Engineer: The binder covers a surface made of a short helix, strands and neighboring loops on a Uma2 family endonuclease from Methylococcaceae.

The target sequence is: MRLTHFLSALVFGKAIVSVQNPLQLGDLSEPEPDFTLLKPNADFYCSRHPNANDVLLLIEVADSSLSFDQNQKLRLYATHNIPEYWLMNLNDPCVEIYRQPHGDCYGEKTALRVGDSITLSQLDQITINIADIL

The starting design, an 84-residue minibinder, is: SKEEREFENLAFSLLFTLNEMAQVVMKHGTKKRFDKLAKKFEGLYKKLDAMMKKGKFNAVITSKVKLGKELYKQVKAVFAKMQQ

Backbone model:
């Protein structure tokens, strides 16, 4: 809930904040990411589920960054060219940031912690202090 | 200032409420849920509009509040079509 409040104000006018809604990734996959920033859409995606081309940022929240399920999700998102993927680990508090999808992996990975900040790759006017989301 | 903080808090509540209305549309949610959010949006906007007429506040946040009113009209129109 607090992340949704923060993101809603931060990205207003630039993206729609989606929470645990179906995302159409190819014919066989329809995950429900914890949070997604979607491109603006005139009917708010009421007539179709968003697809990979609609995604500006995808965020998963997890207890551990090393689970088999999280590895499967990372490969799924990279395979469908999700441009920026964040894995938030609330227990070892950090955000793993994945960029440059290539095949079933990401070419860039950065782990950020409280005290760090990051500018979104698909919304370059938006900078987030990690302290505000962990 | 105290007034600037109040303006910010009300504005962020407005923008969050609008995002929640978009989620109701996206999820094909209930009219009851949508109408409660719409009433909340209108109450927040009434307060913000009155404040903007009496003073000047952060320009970026003010622009988002004004854009929010326009997007509110759009989300209501979309939801109304879904109810047909």

How do they meet?

Analyst: Binder helix 1 runs across the target's helix and its strand around Val17. Together with helix 3, it also touches two aromatic loop residues, target Phe12 and Phe44. All structures and binding effects here are predictions rather than measurements, and may be mistaken.

Engineer: With the starting design as the current lead, what does V78T do?

Analyst: It is predicted to diminish binding. In binder helix 3, Val78 rests against target Asp43 and Phe44, whereas threonine keeps only Asp43. Binder Met26 gains target Ser18, but trading a methyl for a hydroxyl probably makes position 78 a poorer neighbor for the aromatic ring.

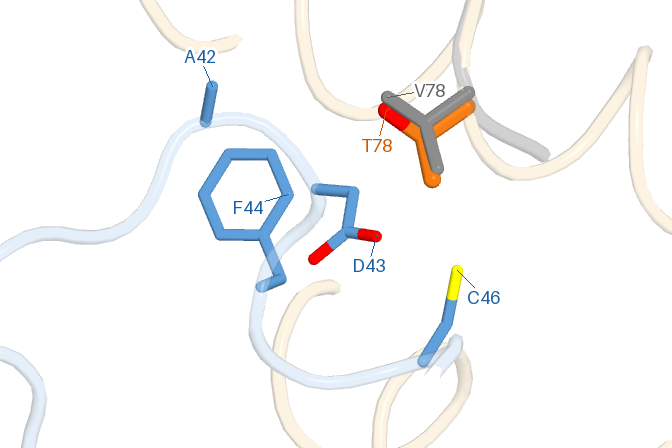
V78T near target Asp43 and Phe44, with the old side chain gray, the new one orange and target residues blue. These views use one predicted model apiece and draw its polar contacts as dashes; the text goes by what most predictions agree on, which may be fewer bonds.

Engineer: What about N19Y with G68L?

Analyst: That pair is computed to be strongly unfavorable. Binder Asn19, in helix 1, hydrogen-bonds to the backbone of target Val17, while Gly68, in helix 3, just grazes target Phe12. The mutant cannot be placed reliably, so crowding by either larger side chain is only a guess.

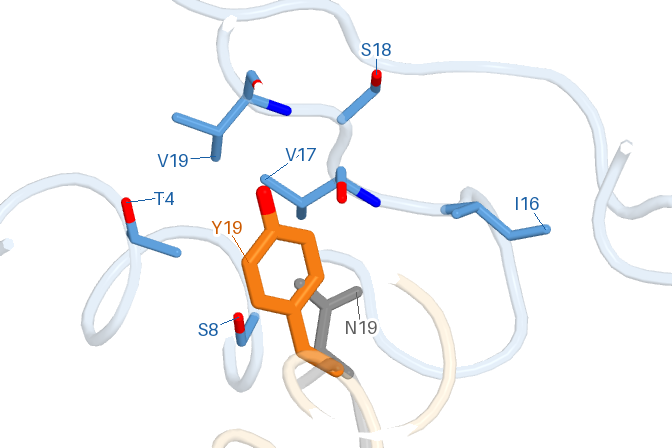
N19Y overlaid on the earlier design's pose, near target Ser8 and Val17.

Engineer: And L15W, H28M and M82F together?

Analyst: They are predicted to diminish binding greatly. In the current lead, Leu15 touches target Ala9 and Phe12, loop residue His28 hydrogen-bonds to the backbone of target Cys46, and Met82 lies against that cysteine. No dependable bound structure emerges to show which mutation is responsible.

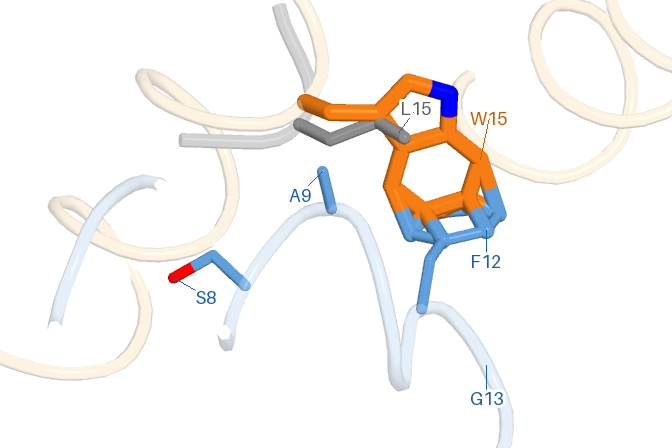
L15W beside target Ala9 and Phe12.

Engineer: How do E20K and L71G fare?

Analyst: The mutant is computed to be highly unfavorable. Binder Glu20 only brushes target Thr4, Leu71 leans on target Phe12, and neither replacement holds a lasting contact. The binder also loses Asn19's backbone bond and Lys64's contact with target Phe12. Glycine plausibly uncovers the ring and loosens helix 3, though its effect is not isolated.

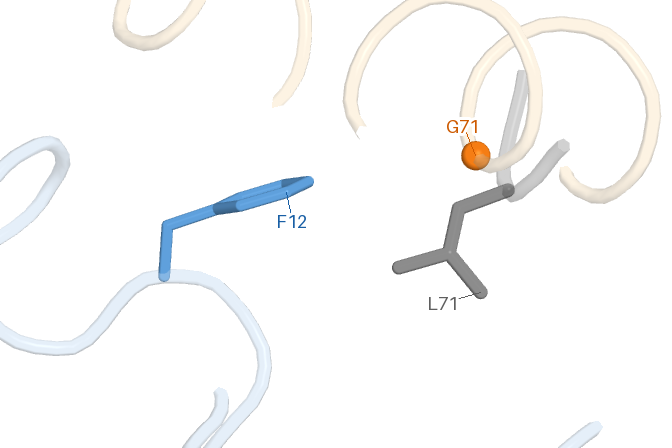
L71G next to target Phe12.

Engineer: What happens with G68Q alone?

Analyst: It is predicted to diminish binding sharply. Glutamine makes fuller contact with target Phe12 than glycine does, but binder Leu18 loses that ring, Phe16 loses target Thr4, and Asn19 exchanges its bond to target Val17 for one to Ser8. Although binder Met26 gains target Phe44, the added bulk seems to unseat the interface, which would also fit the G68L mutant.

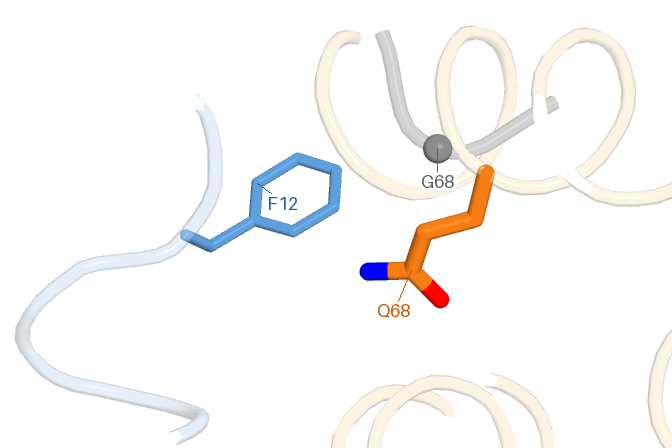
G68Q alongside target Phe12.

Engineer: What comes of S13D plus Q74R?

Analyst: The pair is predicted to boost binding, and this mutant becomes the current lead. In helix 1, Ser13 has no stable partner, whereas aspartate hydrogen-bonds to target His5, a natural match for a carboxylate. In helix 3, Arg74 gives up glutamine's bond to the backbone of target Ala42 but stays against Phe44. Binder Met26 also reaches target Leu38. The histidine bond may explain the gain, but neither mutation appears alone.

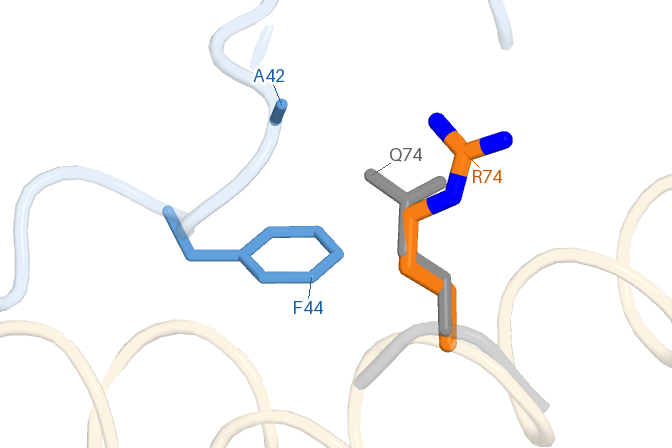
Q74R with target Ala42 and Phe44.

Engineer: On that background, what do F12W and V75I do?

Analyst: They are computed to be unfavorable. Binder position 12 still touches target Ala9, and position 75 still touches target Phe44, while Met26 loses target Leu38. Both side chains grow without finding new partners, but the contacts explain little more.

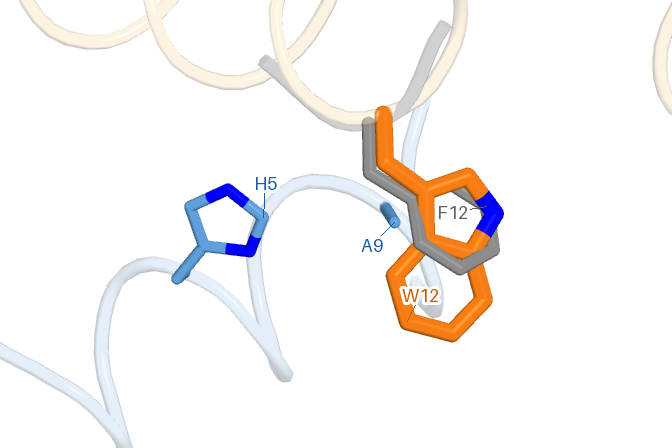
Binder mutation F12W near target His5 and Ala9.

Engineer: How about Q23K with H28N?

Analyst: This combination is predicted to diminish binding severely. Binder Gln23, in helix 1, hydrogen-bonds to target Asn21 and the backbone of Val17 and Val19, while binder His28 bonds to target Cys46. The mutant's placement is uncertain. An amide both donates and accepts hydrogen bonds whereas lysine only donates, which may contribute.

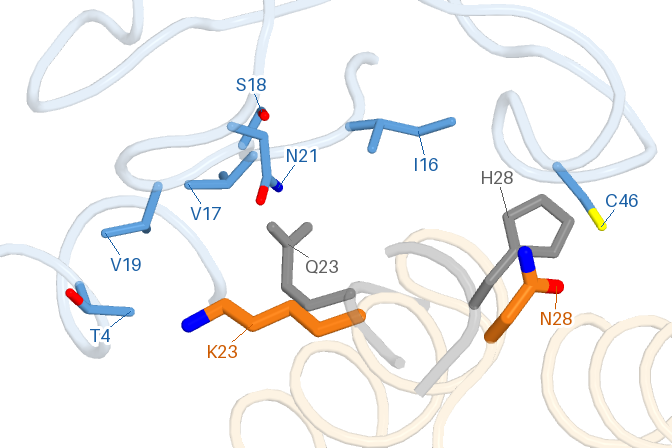
Q23K and H28N with target Val17, Val19, Asn21 and Cys46.

Engineer: And N19R with V78I?

Analyst: Those are computed to be very unfavorable. Binder Asn19's bond to the target strand and Val78's contacts with target Asp43 and Phe44 are at stake, and the new contacts cannot be assigned. Arginine may be too long for a site so near the target backbone.

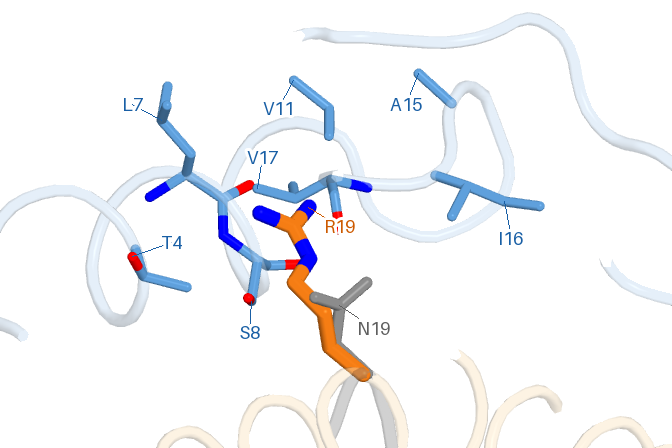
N19R superimposed on the earlier design's pose, near target Ser8, Val11 and Val17.

Engineer: What effect do M26Q and L67M have?

Analyst: They are computed to be roughly neutral, so the current lead stays. In binder helix 1, Met26 lies against target Ser18, Asn21, Leu38 and Tyr45. Glutamine loses Leu38 but keeps Tyr45 and hydrogen-bonds to Ser18 and Asn21. In helix 3, methionine at 67 touches target Phe12 just as leucine does, and binder Leu71 gains target Phe44. The new bonds may offset the lost nonpolar contact.

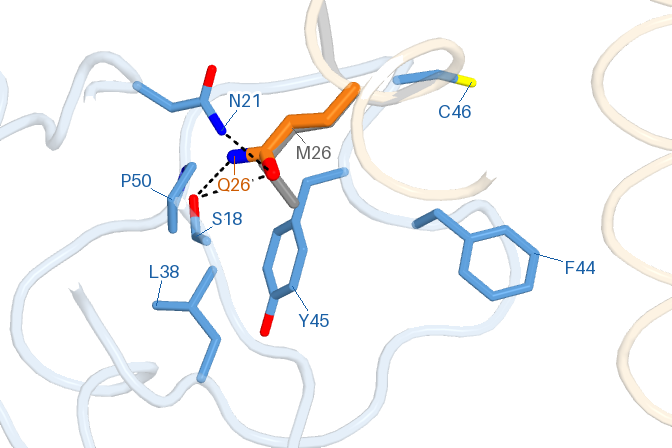
M26Q among target Ser18, Asn21, Leu38 and Tyr45.

Engineer: What is the outcome for F16M, N19W and R74Y?

Analyst: The trio is predicted to diminish binding greatly. In the current lead, Phe16 covers target Thr4 and His5, and Arg74 meets target Phe44. The mutant has no trustworthy bound arrangement. A bulky replacement for binder Asn19 again accompanies a large loss, though always alongside other mutations.

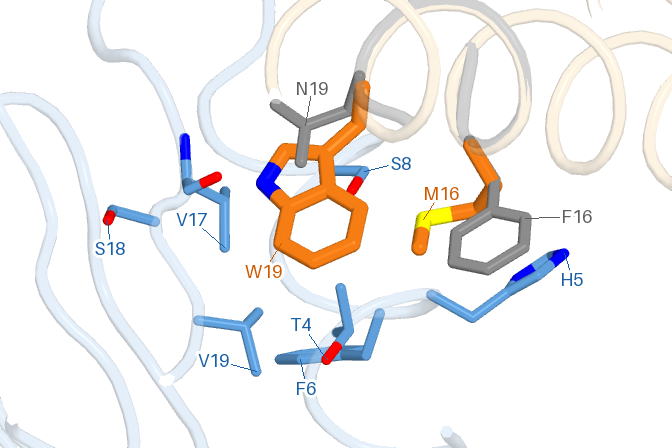
N19W and F16M laid over the earlier design's pose, near target Thr4, His5, Ser8 and Val17.

Engineer: Where do V25W, K27Q and V75F lead?

Analyst: Together they are computed to be strongly unfavorable. In binder helix 1, Val25 touches target Phe44 and Cys46, and Lys27 hydrogen-bonds to target Asn21. Binder Val75 meets the same phenylalanine from helix 3. How this mutant sits is unresolved, but two large rings in place of valines could overfill the space around target Phe44.

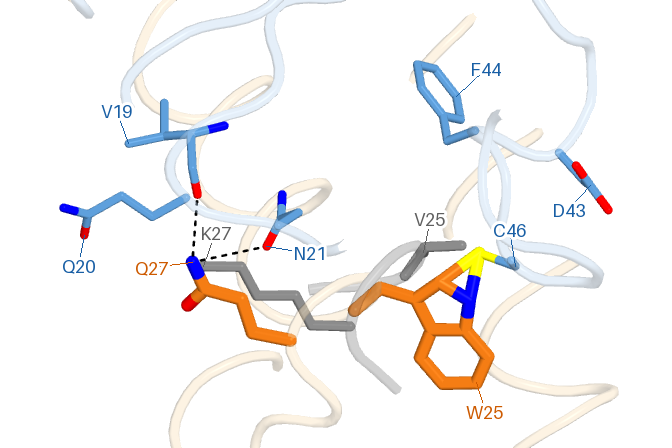
V25W and K27Q near target Asn21, Phe44 and Cys46.

Engineer: And if the mutations are F12M, F16Q and K27M?

Analyst: That set is predicted to diminish binding. Binder position 12 shifts from target Ala9 to His5, while Gln16 keeps target Thr4 and His5 and adds a hydrogen bond to Ser8. Binder Met27 touches target Asn21 and Pro22 but lacks lysine's hydrogen bond. Elsewhere in the binder, Gln23 loses its bond to target Val17 and settles against Val19, and Val78 reaches target Cys46. Losing two rings and the Asn21 bond may outweigh the additions.

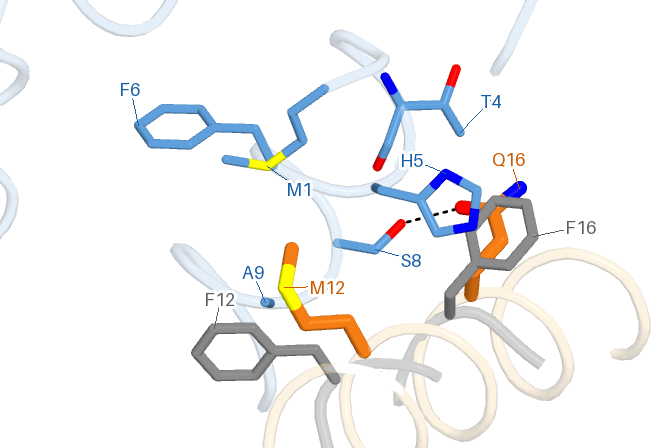
Binder mutations F16Q and F12M beside target Thr4, His5, Ser8 and Ala9.

Engineer: How does a mutant with V25Y, K64W and V75F compare?

Analyst: It is computed to be highly unfavorable. Binder Lys64, in helix 3, hydrogen-bonds to the backbone of target Ala9 and lies along Phe12, a double role that suits a long chain with a polar tip. No reliable complex is available for the mutant. Rings again replace both valines beside target Phe44, so crowding is plausible, but losing the lysine could matter too.

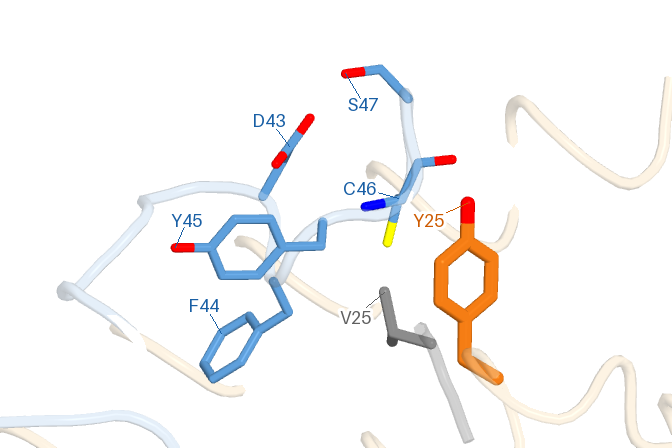
V25Y next to target Phe44, Tyr45 and Cys46.

Engineer: What does L18M do by itself?

Analyst: It is predicted to boost binding and joins the current lead. In binder helix 1, Leu18 touches only target Phe12, whereas methionine reaches both Phe12 and Phe44. Its longer, flexible chain probably helps by spanning the two rings. Binder Val78 also gains target Cys46, and Gln23 trades its bond to target Val17 for contact with Val19, so that bond appears dispensable.

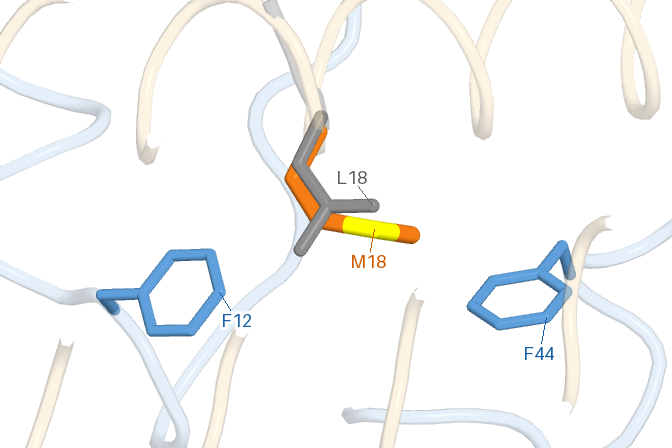
L18M with target Phe12 and Phe44.

Engineer: From there, what about D13Y, Q23H and R74L?

Analyst: These are computed to be very unfavorable. In the current lead, Asp13 bonds to target His5, Gln23 bonds to target Val19 and Asn21, and Arg74 rests on target Ala42 and Phe44. The mutant's position is too uncertain to assign contacts, though disturbing two hydrogen-bonding sites at once is a plausible cause.

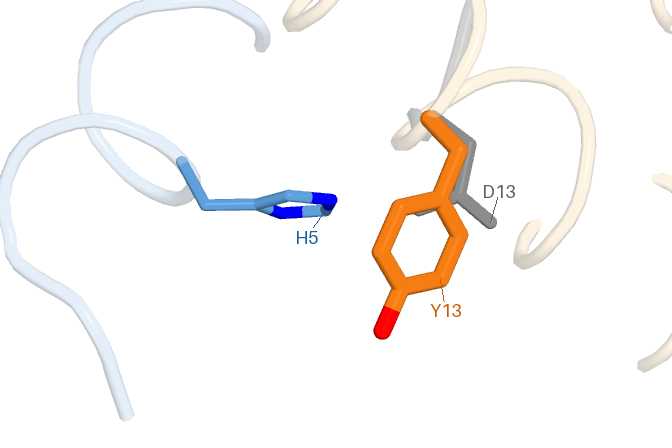
D13Y overlaid on the earlier design's pose, beside target His5.

Engineer: What follows from V25I, K27R and V75A?

Analyst: The combination is computed to be favorable, and all three enter the current lead. Binder Ile25 keeps target Phe44 and Cys46, and Ala75 still touches Phe44. Binder Arg27 retains the bond to target Asn21 and adds one to the backbone of Val19, as its several donor groups allow. Binder Asn19 also gains target Ser8. The extra bond may help, as may the redistribution of bulk around target Phe44, but their shares cannot be separated.

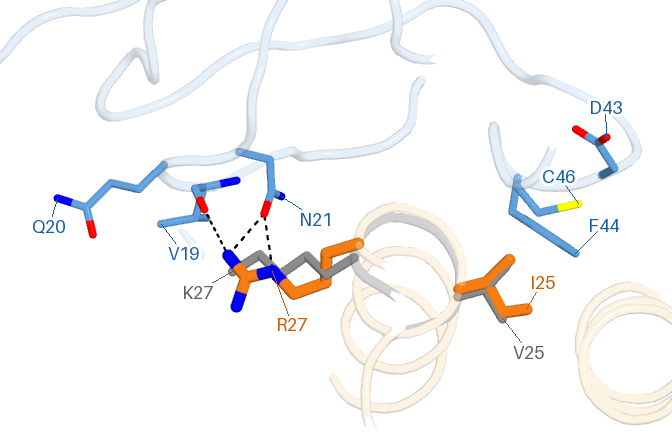
V25I and K27R with target Val19, Asn21, Phe44 and Cys46.

Engineer: And R27I on that design?

Analyst: It is predicted to leave binding about the same, and the current lead keeps arginine. Isoleucine gives up both hydrogen bonds and simply rests against target Asn21. Binder Met26 swaps target Ser18 for Pro50, Phe16 loses target Ser8, and Gln23 no longer presses on target Val19. The contacts do not explain why this costs so little, but the result suggests that arginine's bonds are not essential.

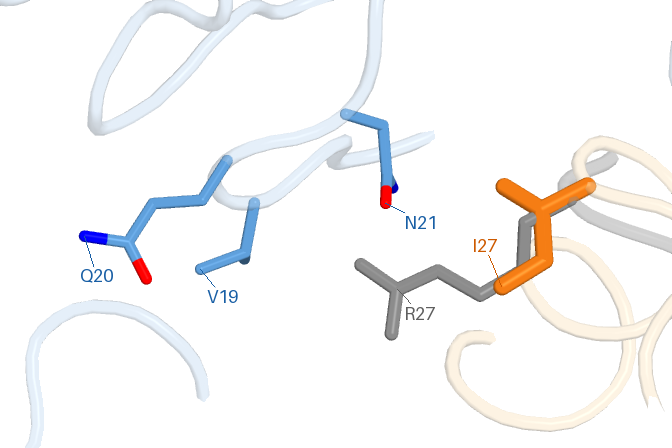
R27I near target Val19, Gln20 and Asn21.

Engineer: How do F16P, K64R and A75L turn out?

Analyst: They are predicted to diminish binding sharply. Binder Pro16 keeps target His5 and Ser8 but loses Thr4. Binder Arg64 still bonds to target Ala9, yet loses Leu10 and Phe12 and brings its positive charge near target Lys14. Binder Leu75 stays on target Phe44. Although binder Phe12 gains target His5, Asp13 loses its bond there, Met18 loses target Phe44, and Val78 loses target Cys46. A helix distorted by proline, charge repulsion and crowding by leucine could each contribute.

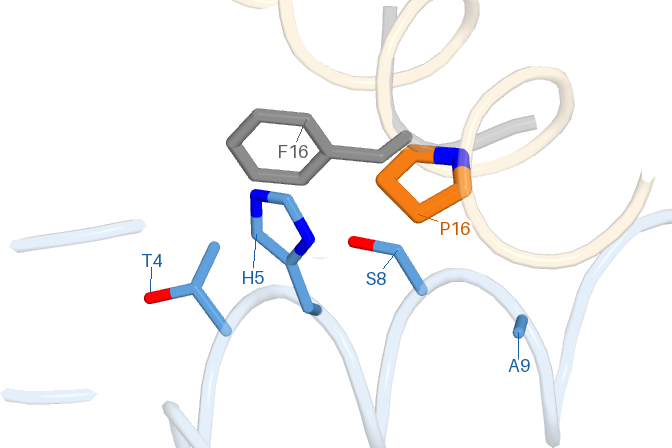
F16P beside target Thr4, His5, Ser8 and Ala9.

Engineer: Which design comes out best overall?

Analyst: The one carrying S13D, L18M, V25I, K27R, Q74R and V75A. It is computed to be far more favorable than the start, with a confidently predicted interface.

Its sequence is: SKEEREFENLAFDLLFTMNEMAQVIMRHGTKKRFDKLAKKFEGLYKKLDAMMKKGKFNAVITSKVKLGKELYKRAKAVFAKMQQ

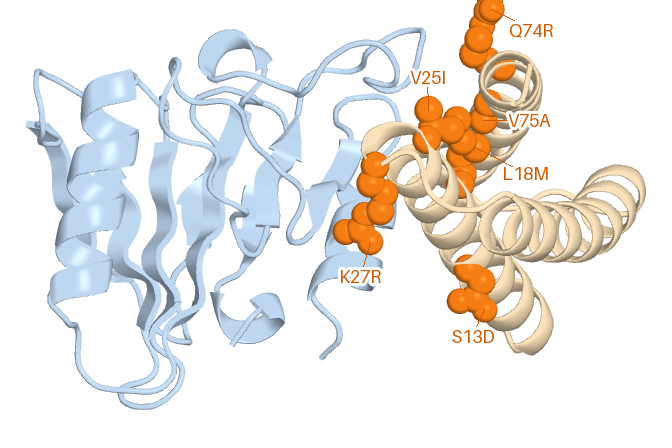
The whole final complex, with the target pale blue, the binder pale orange and side chains that differ from the start as orange spheres.

Engineer: So what does this target want from a binder?

Analyst: The predictions favor close nonpolar cover for its two loop phenylalanines. Binder Leu15, Leu67, Leu71 and the chain of Lys64 surround target Phe12. Binder Ala22, Ile25, Arg74, Ala75 and Val78 surround target Phe44, and a flexible methionine at 18 joins the two patches.

They also favor keeping the binder's polar anchors: aspartate at 13 for target His5, amides at 19 and 23 for the strand backbone, histidine at 28 for target Cys46, and lysine at 64 for the backbone of target Ala9 and Leu10. Binder Phe12 and Phe16 cover the target helix. Positions 26 and 27 appear to accept either polar or nonpolar side chains.

They disfavor enlarging Gly68 or making position 78 polar. With less certainty, because the mutations come in combinations, they also argue against bulky residues at 19, aromatic rings at 25, anything larger than valine at 75, and helix-weakening proline at 16 or glycine at 71.